Interviewer: How does an antibody grip a surface where acidic side chains sit among aromatic and aliphatic ones? That is the problem posed by this mostly looped site on translation initiation factor IF-1 from Gammaproteobacteria.

The target: MAKDDVIEFEGSVSETLPNTMFRVKLENGHEIIAHISGRMRKNYIRILTGDRVKVEMTPYDLTKGRITYRMK

The starting antibody Fv: VH: EVQLVESGGGLVRPGRSLRLSCTVSGFTFNNKDVSWVRQAPGKGLEWISFIIIWGDEETKEYAASVKGRFTISRDDSKNIAYLQMNSLKTEDTAVYYCTRLSYTVTRNSIKSGMDVWGQGTTVTVSS VL: DIQMTQSPSSLSASVGDRVTITCRTSQDIYKFLAWYQQKPGKAPKLLIFDASTLQTGVPSRFSGSGSGTVFTLTISSLQPEDFAAYYCQQLLNLAKTFGQGTRLEIK

Co-folded model of the target and the binder:
């Protein structure tokens, strides 16, 4: 259906940026700018340089993403 | 048997408006996007606009050459996409194609391309 | 917008020749590039997406390579039906811009 293909990648946070943004290097070598999800913000999840994350992306702009999960 | 069929082209004077339609068959508008691409006589391909609905959000984008003058829309219940072209200029003379922007997600990549094209409809803007 | 520049703009070749067309981009687009073929009076046809993946039904004599800012389309042994225009397209960001095209003509 409309959301059958979840577009999600793994990456590492390479830099924290202003306004709750982060530079993330994906495992395919692609670098993006990401925000944290509203759910993570509500749960007070802190993201630091070096953290591994899952990033949700749209198919129409591959330069941006949304961090949805902090791994270890 | 996926098909896209454009209609609504014709001869119009500068400053007038025209609406193109793209009728889609053989698939639904779920994770597929519609784009408009034009080609002036003897020239290359020019991307004009796309429309996608992802989740509950609609995203539209336009080339600088048509921004503010053209509006893309779609009616998913009829499987039709539209390109409303206002304030037409002679530079807008072209064959207009609608095309499906398709994508496939793999573990490491998003693979995308315009995999289905209509036959085109001709718009001529002339005094 | 990301500028896409193809070279050469046109070339002449004979059946059986090996041909390479280059697409250069104004910024890194990783591998998010497609190649299209257009014959006179017809709509474009997708040949290659993701820089190097052949679309279903495209002959294996077509191949694509490259990443970053330089990409190539190669036709290993030209056939009569390959004389056409060829376009690259970037699919990284919102503006899905095309190269200006390369016209491949029979010598």
């Amino acid at each position: 259906m409309a959301k059958d293909d979840v577009i999600e990648f793994e990456g590492s946070v390479s830099e924290t940026l202003p306004n709750t943004m982060f530079r993330v290097k994906l495992e395919n070598g692609h670098e993006i700018i990401a925000h944290i999800s509203g759910r993570m913000r509500k749960n007070y999840i802190r993201i630091l340089t070096g953290d591994r994350v899952k990033v949700e992306m749209t198919p129409y702009d591959l330069t941006k993403g949304r961090i949805t999960y902090r791994m270890k | 048997e996926v098909q896209l069929v454009e209609s609504g082209g014709g001869l119009v004077r500068p400053g007038r408006s025209l609406r193109l339609s793209c009728t889609v068959s053989g698939f639904t508008f779920n994770n597929k996007d519609v784009s408009w691409v034009r080609q002036a006589p003897g020239k290359g391909l020019e991307w004009i606009s796309f429309i996608i609905i992802w989740g509950d959000e609609e995203t539209k984008e336009y080339a600088a050459s048509v921004k503010g003058r053209f509006t893309i829309s779609r009616d998913d219940s009829k499987n039709i996409a539209y390109l409303q072209m206002n304030s037409l200029k002679t530079e807008d003379t072209a064959v207009y194609y609608c095309t499906r922007l398709s994508y496939t997600v793999t573990r490491n990549s998003i693979k995308s391309g315009m995999d289905v094209w209509g036959q085109g409809t001709t718009v001529t803007v002339s005094s | 917008d990301i500028q896409m520049t193809q070279s050469p703009s046109s070339l002449s070749a004979s059946v059986g020749d090996r041909v390479t067309i280059t697409c250069r981009t104004s910024q890194d687009i990783y591998k998010f590039l497609a190649w299209y073929q257009q014959k006179p009076g017809k709509a474009p046809k997708l040949l290659i997406f993701d820089a190097s993946t052949l679309q279903t039904g495209v002959p294996s004599r077509f191949s694509g390579s490259g990443s970053g800012t330089v990409f190539t389309l190669t036709i290993s042994s030209l056939q009569p039906e390959d004389f056409a225009a060829y376009y690259c397209q970037q699919l990284l960001n919102l503006a899905k811009t095309f190269g200006q095209g390369t016209r491949l003509e029979i010598k």

Designer: It has to cover the greasy patches while accommodating the polar groups between them. Every structure and binding effect here is computed, not measured. H: and L: mark the antibody's heavy and light chains, unprefixed residues are the target's, and numbering is sequential along each chain. Each mutant is compared with the reference, the best design so far.

Interviewer: In CDR-L1, L:Tyr30 rests against His30 and hydrogen-bonds to the Glu31 backbone. What happens to predicted binding in the L:Y30F mutant?

Designer: It likely goes down. Phenylalanine still meets His30, and H:Trp54 picks up Val6, but the bond to Glu31 disappears with the hydroxyl, which probably explains the loss.

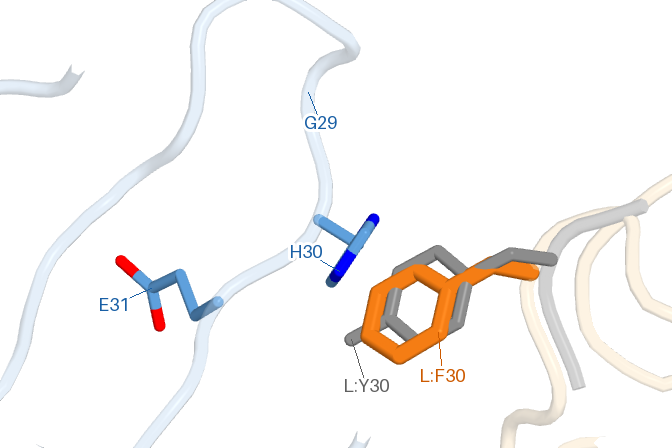
L:Y30F beside Gly29, His30 and Glu31, with the old side chain gray, the new one orange and target residues blue. In every panel, a dashed line is a polar contact in that particular model; the discussion ignores those that don't recur across predictions.

Interviewer: H:Tyr103 in CDR-H3 lies against Pro59. Could H:Y103N boost predicted binding?

Designer: No, it likely reduces it. Asparagine keeps touching Pro59, but a small amide probably covers proline less well than a ring does. Elsewhere H:Asp33 gains Tyr60, H:Trp54 trades Ile7 for Val6, and H:Asn108 loses its backbone hydrogen bond to Asn28.

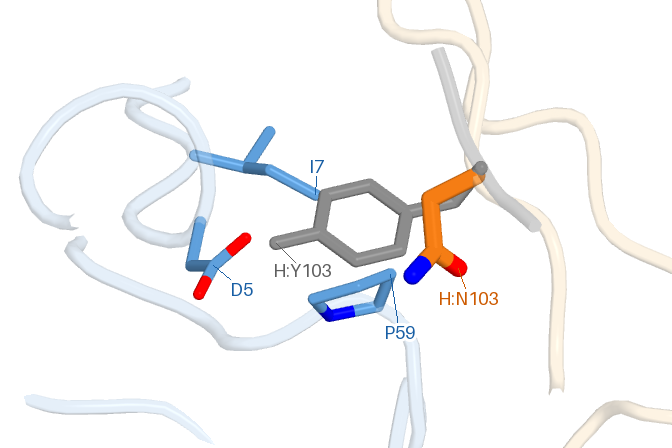
H:Y103N with Asp5, Ile7 and Pro59.

Interviewer: H:Trp54 in CDR-H2 spans Lys3, Ile7, Thr58, Pro59 and Tyr60. How does H:W54H look for binding?

Designer: Poor; predicted binding deteriorates. The smaller ring keeps Thr58 but otherwise shifts to Asp5 and Val6. H:Asp33 gains Tyr60, while H:Asn108 lets go of Asn28, so the cost may lie partly beyond the edited position.

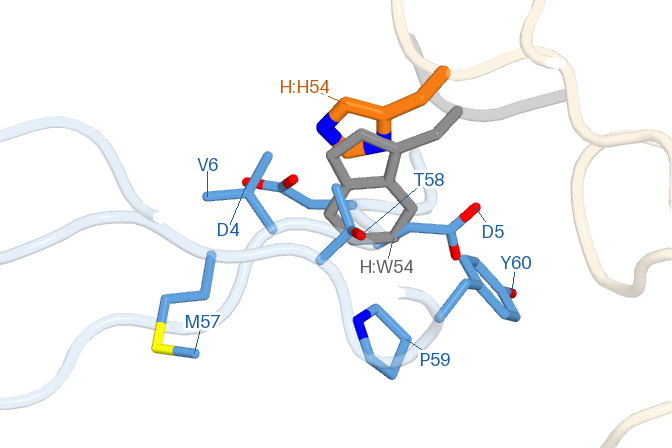
H:W54H with Asp5, Val6, Thr58, Pro59 and Tyr60.

Interviewer: Back to L:Tyr30, with its His30 and Glu31 contacts. Does the L:Y30Q mutant hold the target more tightly?

Designer: Seemingly not; its predicted grip loosens. Glutamine touches and hydrogen-bonds to His30 but misses Glu31. L:Phe32 also loses His30, and H:Asn108 its bond to Asn28. A flexible amide apparently cannot replace a rigid ring tipped with a hydroxyl.

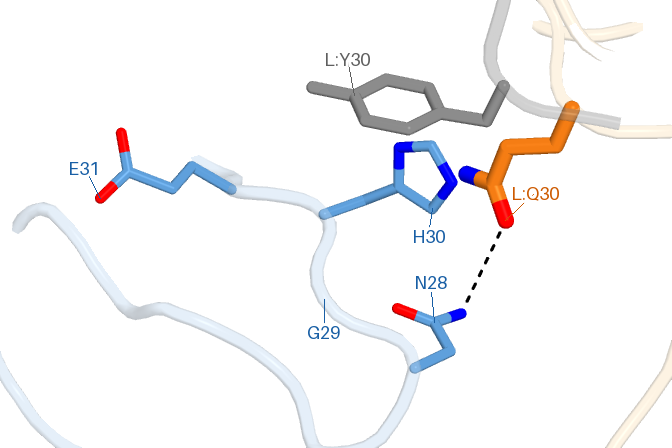
L:Y30Q with Asn28, His30 and Glu31.

Interviewer: L:Phe32 in CDR-L1 sits against His30 and Leu62. Imagine a version differing from the reference only by L:F32Y. How would its affinity compare?

Designer: Higher predicted affinity, and this mutant becomes the reference. Tyrosine keeps both contacts and adds a hydrogen bond to His30. The hydroxyl probably gives the imidazole a polar partner at no cost in packing.

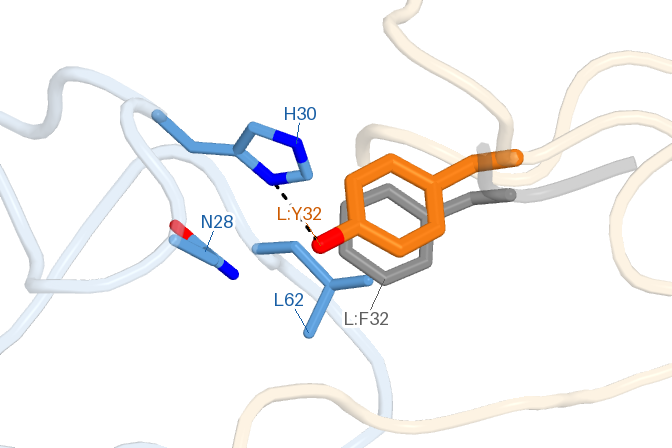
L:F32Y with Asn28, His30 and Leu62.

Interviewer: L:Leu92 in CDR-L3 nestles against Leu62 and Thr63, with a backbone-to-backbone hydrogen bond to Leu62. What happens to predicted binding with L:L92E?

Designer: It likely goes down. The backbone bond and Thr63 contact survive, but the Leu62 packing goes. Glutamate bonds to His30 while L:Tyr32 stops doing so, and L:Tyr30 moves from Glu31 to Asn28. It seems to sacrifice hydrophobic contact just to replace an existing partner of His30.

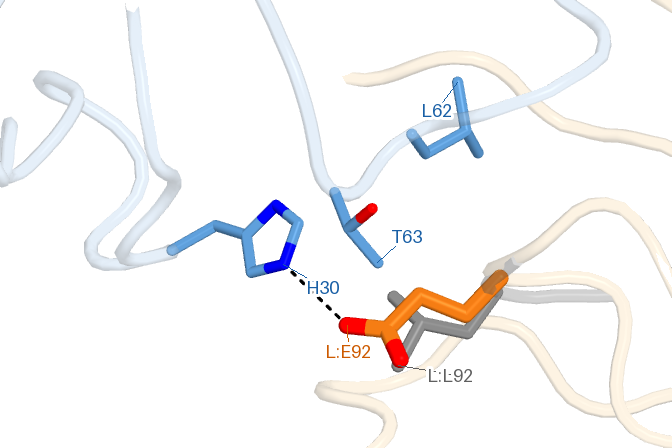
L:L92E with His30, Leu62 and Thr63.

Interviewer: Its neighbor L:Leu91 only grazes Leu62. Could L:L91N boost predicted binding?

Designer: No, it likely reduces it. Asparagine is just as marginal to the interface, so direct contacts do not explain this. H:Asn108 loses its bond to Asn28, perhaps because the leucine helps support the surrounding loops.

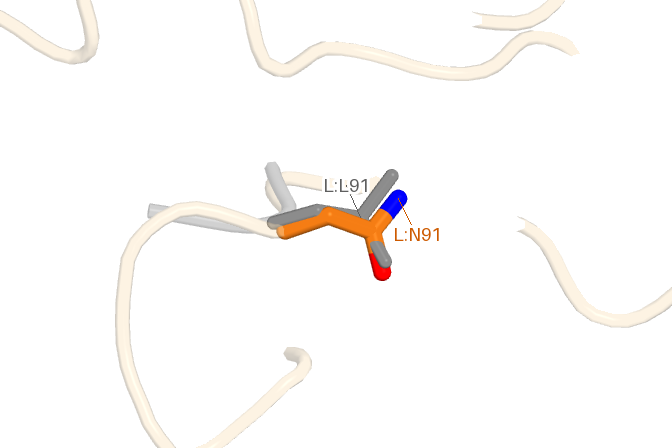
L:L91N, with no target residue close enough to be drawn.

Interviewer: L:Tyr30 still contacts His30 and Glu31, now with L:Tyr32 nearby. How does L:Y30F look in this setting?

Designer: Poor; predicted binding deteriorates again. The ring stays on His30, and the Glu31 bond is the only contact lost, which strengthens the case that this hydroxyl matters.

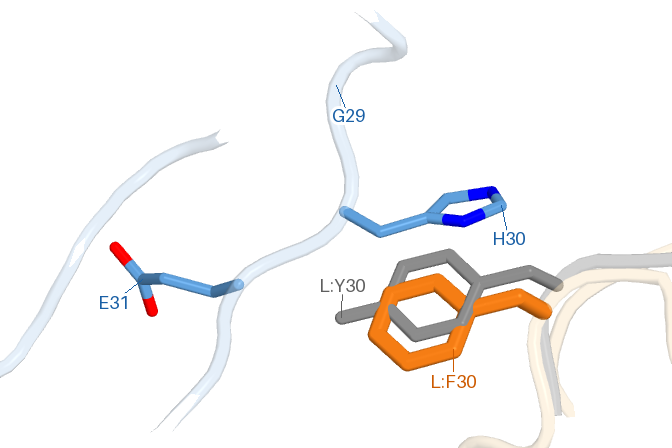
L:Y30F with Gly29, His30 and Glu31.

Interviewer: Threonine also carries a hydroxyl. With it replacing that same tyrosine, does the L:Y30T mutant hold on more tightly?

Designer: Seemingly not; its predicted grip loosens sharply. Threonine makes no lasting contact with the target, L:Tyr32 loses His30 entirely, and H:Asn108 loses its bond to Asn28. The side chain is probably too short to cover His30 or deliver its hydroxyl to Glu31.

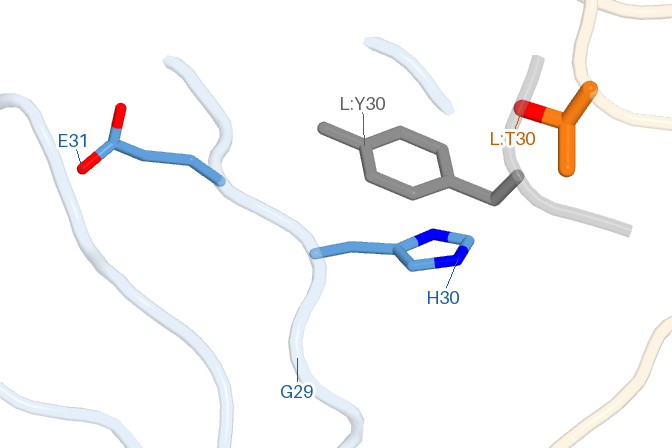
L:Y30T with Gly29, His30 and Glu31.

Interviewer: In the current reference, H:Trp54 covers Ile7, Thr58 and Pro59. Imagine changing it by H:W54M. How would affinity compare?

Designer: Comparable predicted affinity, so the reference stays. Methionine touches Asp5 and Thr58, while H:Leu101 comes against Tyr60. Those new contacts may offset the loss of the indole.

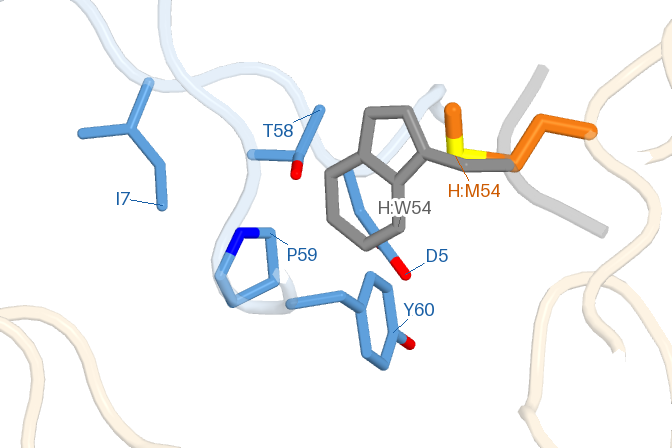
H:W54M with Asp5, Ile7, Thr58, Pro59 and Tyr60.

Interviewer: H:Ser109 in CDR-H3 just brushes Phe9 and Asn28. What happens to predicted binding with H:S109Y?

Designer: It likely stays put, and the edit is not kept. Tyrosine reaches His30, but the light chain already covers that residue, so another ring may add little.

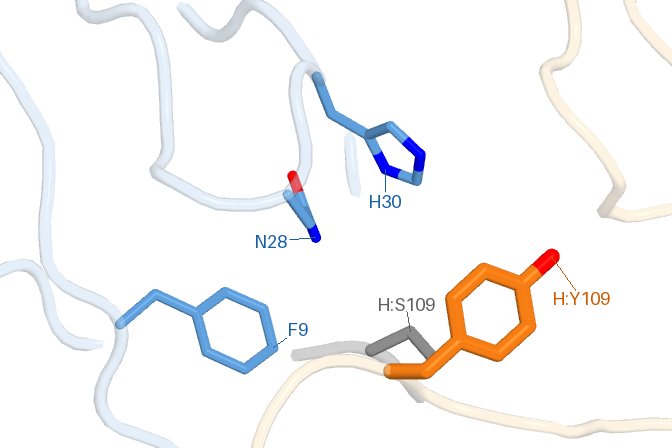
H:S109Y with Phe9, Asn28 and His30.

Interviewer: Could H:W54N, replacing the tryptophan over Ile7, Thr58 and Pro59, boost predicted binding?

Designer: No, it likely stays level, and the reference stands. Asparagine touches Asp4 and hydrogen-bonds to its backbone, H:Tyr103 bonds to Asp5, and H:Leu101 meets Tyr60. Polar contacts seem to compensate for lost packing. Histidine was tested on an earlier reference, so its poorer showing is not directly comparable.

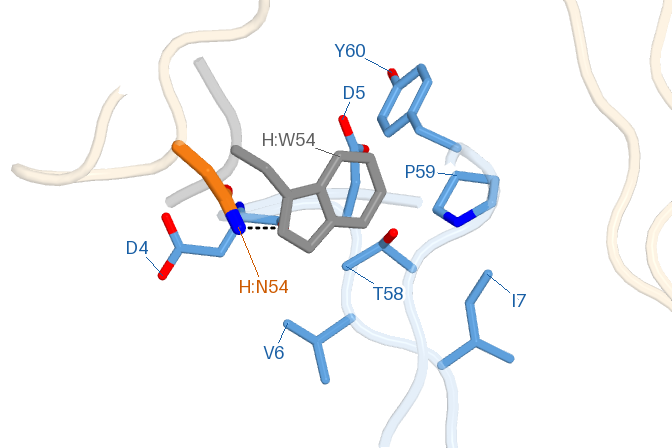
H:W54N with Asp4, Asp5, Ile7, Thr58 and Pro59.

Interviewer: How does L:Y30E look, putting a carboxylate where tyrosine meets His30 and the Glu31 backbone?

Designer: Very poor; predicted binding deteriorates greatly. The complex cannot be modelled reliably, so no new contacts can be described. Losing the ring and placing negative charge near Glu31 are plausible causes, but unconfirmed.

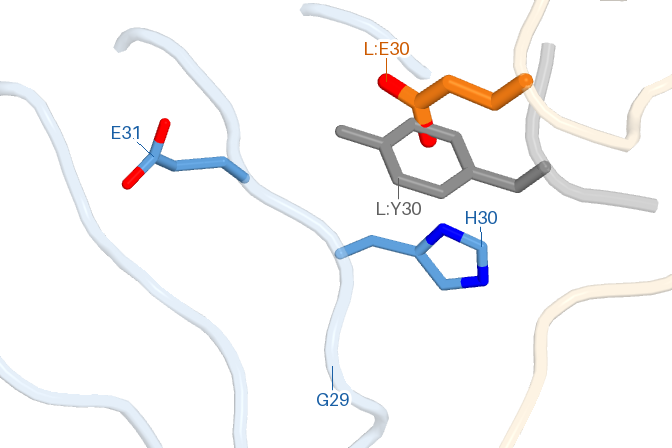
L:Y30E with Gly29, His30 and Glu31.

Interviewer: H:Ile52 in CDR-H2 leans on Tyr60. Does the H:I52Y mutant hold on more tightly?

Designer: Seemingly yes, by the prediction, and it becomes the reference. Tyrosine keeps Tyr60 and extends to Thr58, while H:Leu101 also closes on Tyr60. The larger ring probably fills space along this target loop that isoleucine leaves open.

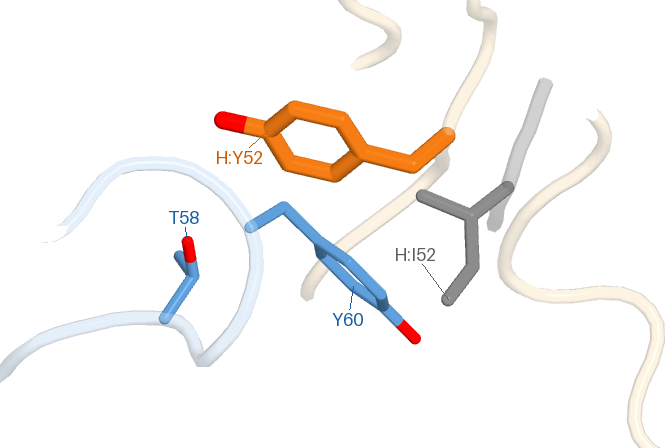
H:I52Y with Thr58 and Tyr60.

Interviewer: L:Leu94 in CDR-L3 lies against Tyr60 and Asp61. Imagine the reference with L:L94S. How would affinity compare?

Designer: Roughly unchanged in the prediction, so leucine stays. Serine hardly reaches either residue, suggesting that this packing contributes little.

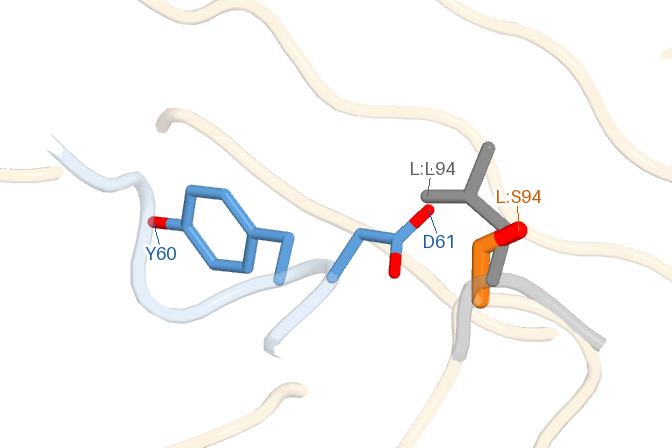
L:L94S with Tyr60 and Asp61.

Interviewer: Which design comes out best overall?

Designer: The one carrying L:F32Y/H:I52Y. It is predicted to bind far better than the start, with a confidently modelled interface.

Its sequence: VH: EVQLVESGGGLVRPGRSLRLSCTVSGFTFNNKDVSWVRQAPGKGLEWISFIYIWGDEETKEYAASVKGRFTISRDDSKNIAYLQMNSLKTEDTAVYYCTRLSYTVTRNSIKSGMDVWGQGTTVTVSS VL: DIQMTQSPSSLSASVGDRVTITCRTSQDIYKYLAWYQQKPGKAPKLLIFDASTLQTGVPSRFSGSGSGTVFTLTISSLQPEDFAAYYCQQLLNLAKTFGQGTRLEIK

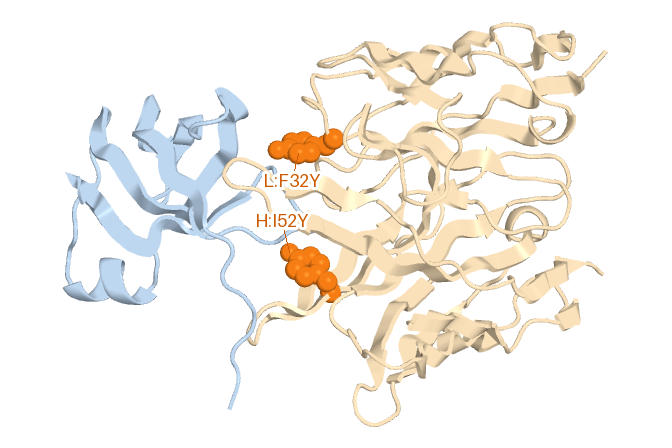
The whole final complex, with the target pale blue, the binder pale orange and the side chains that differ from the start as orange spheres.

Interviewer: What does this target want from a binder?

Designer: The predictions favor aromatic cover in two places. Around His30, they favor tyrosines at L:30 and L:32, whose hydroxyls bond to the Glu31 backbone and His30 respectively. Along Thr58 to Tyr60, they favor tyrosines at H:52 and H:103, with leucine at L:92 against nearby Leu62.

The final model also surrounds Tyr60 with H:Asp33, H:Phe50, H:Leu101 and L:Lys96, pairs H:Lys32 with Asp4 in a salt bridge, and sets H:Val105 and H:Ile110 on Ile7, though no edit tests these residues.

There is latitude for methionine or asparagine at H:54, tyrosine at H:109 and serine at L:94. The predictions disfavor any tested replacement of L:Tyr30, especially threonine or glutamate, along with glutamate at L:92, histidine at H:54 and asparagine at L:91 or H:103. New hydrogen bonds look most useful when they leave the existing packing intact.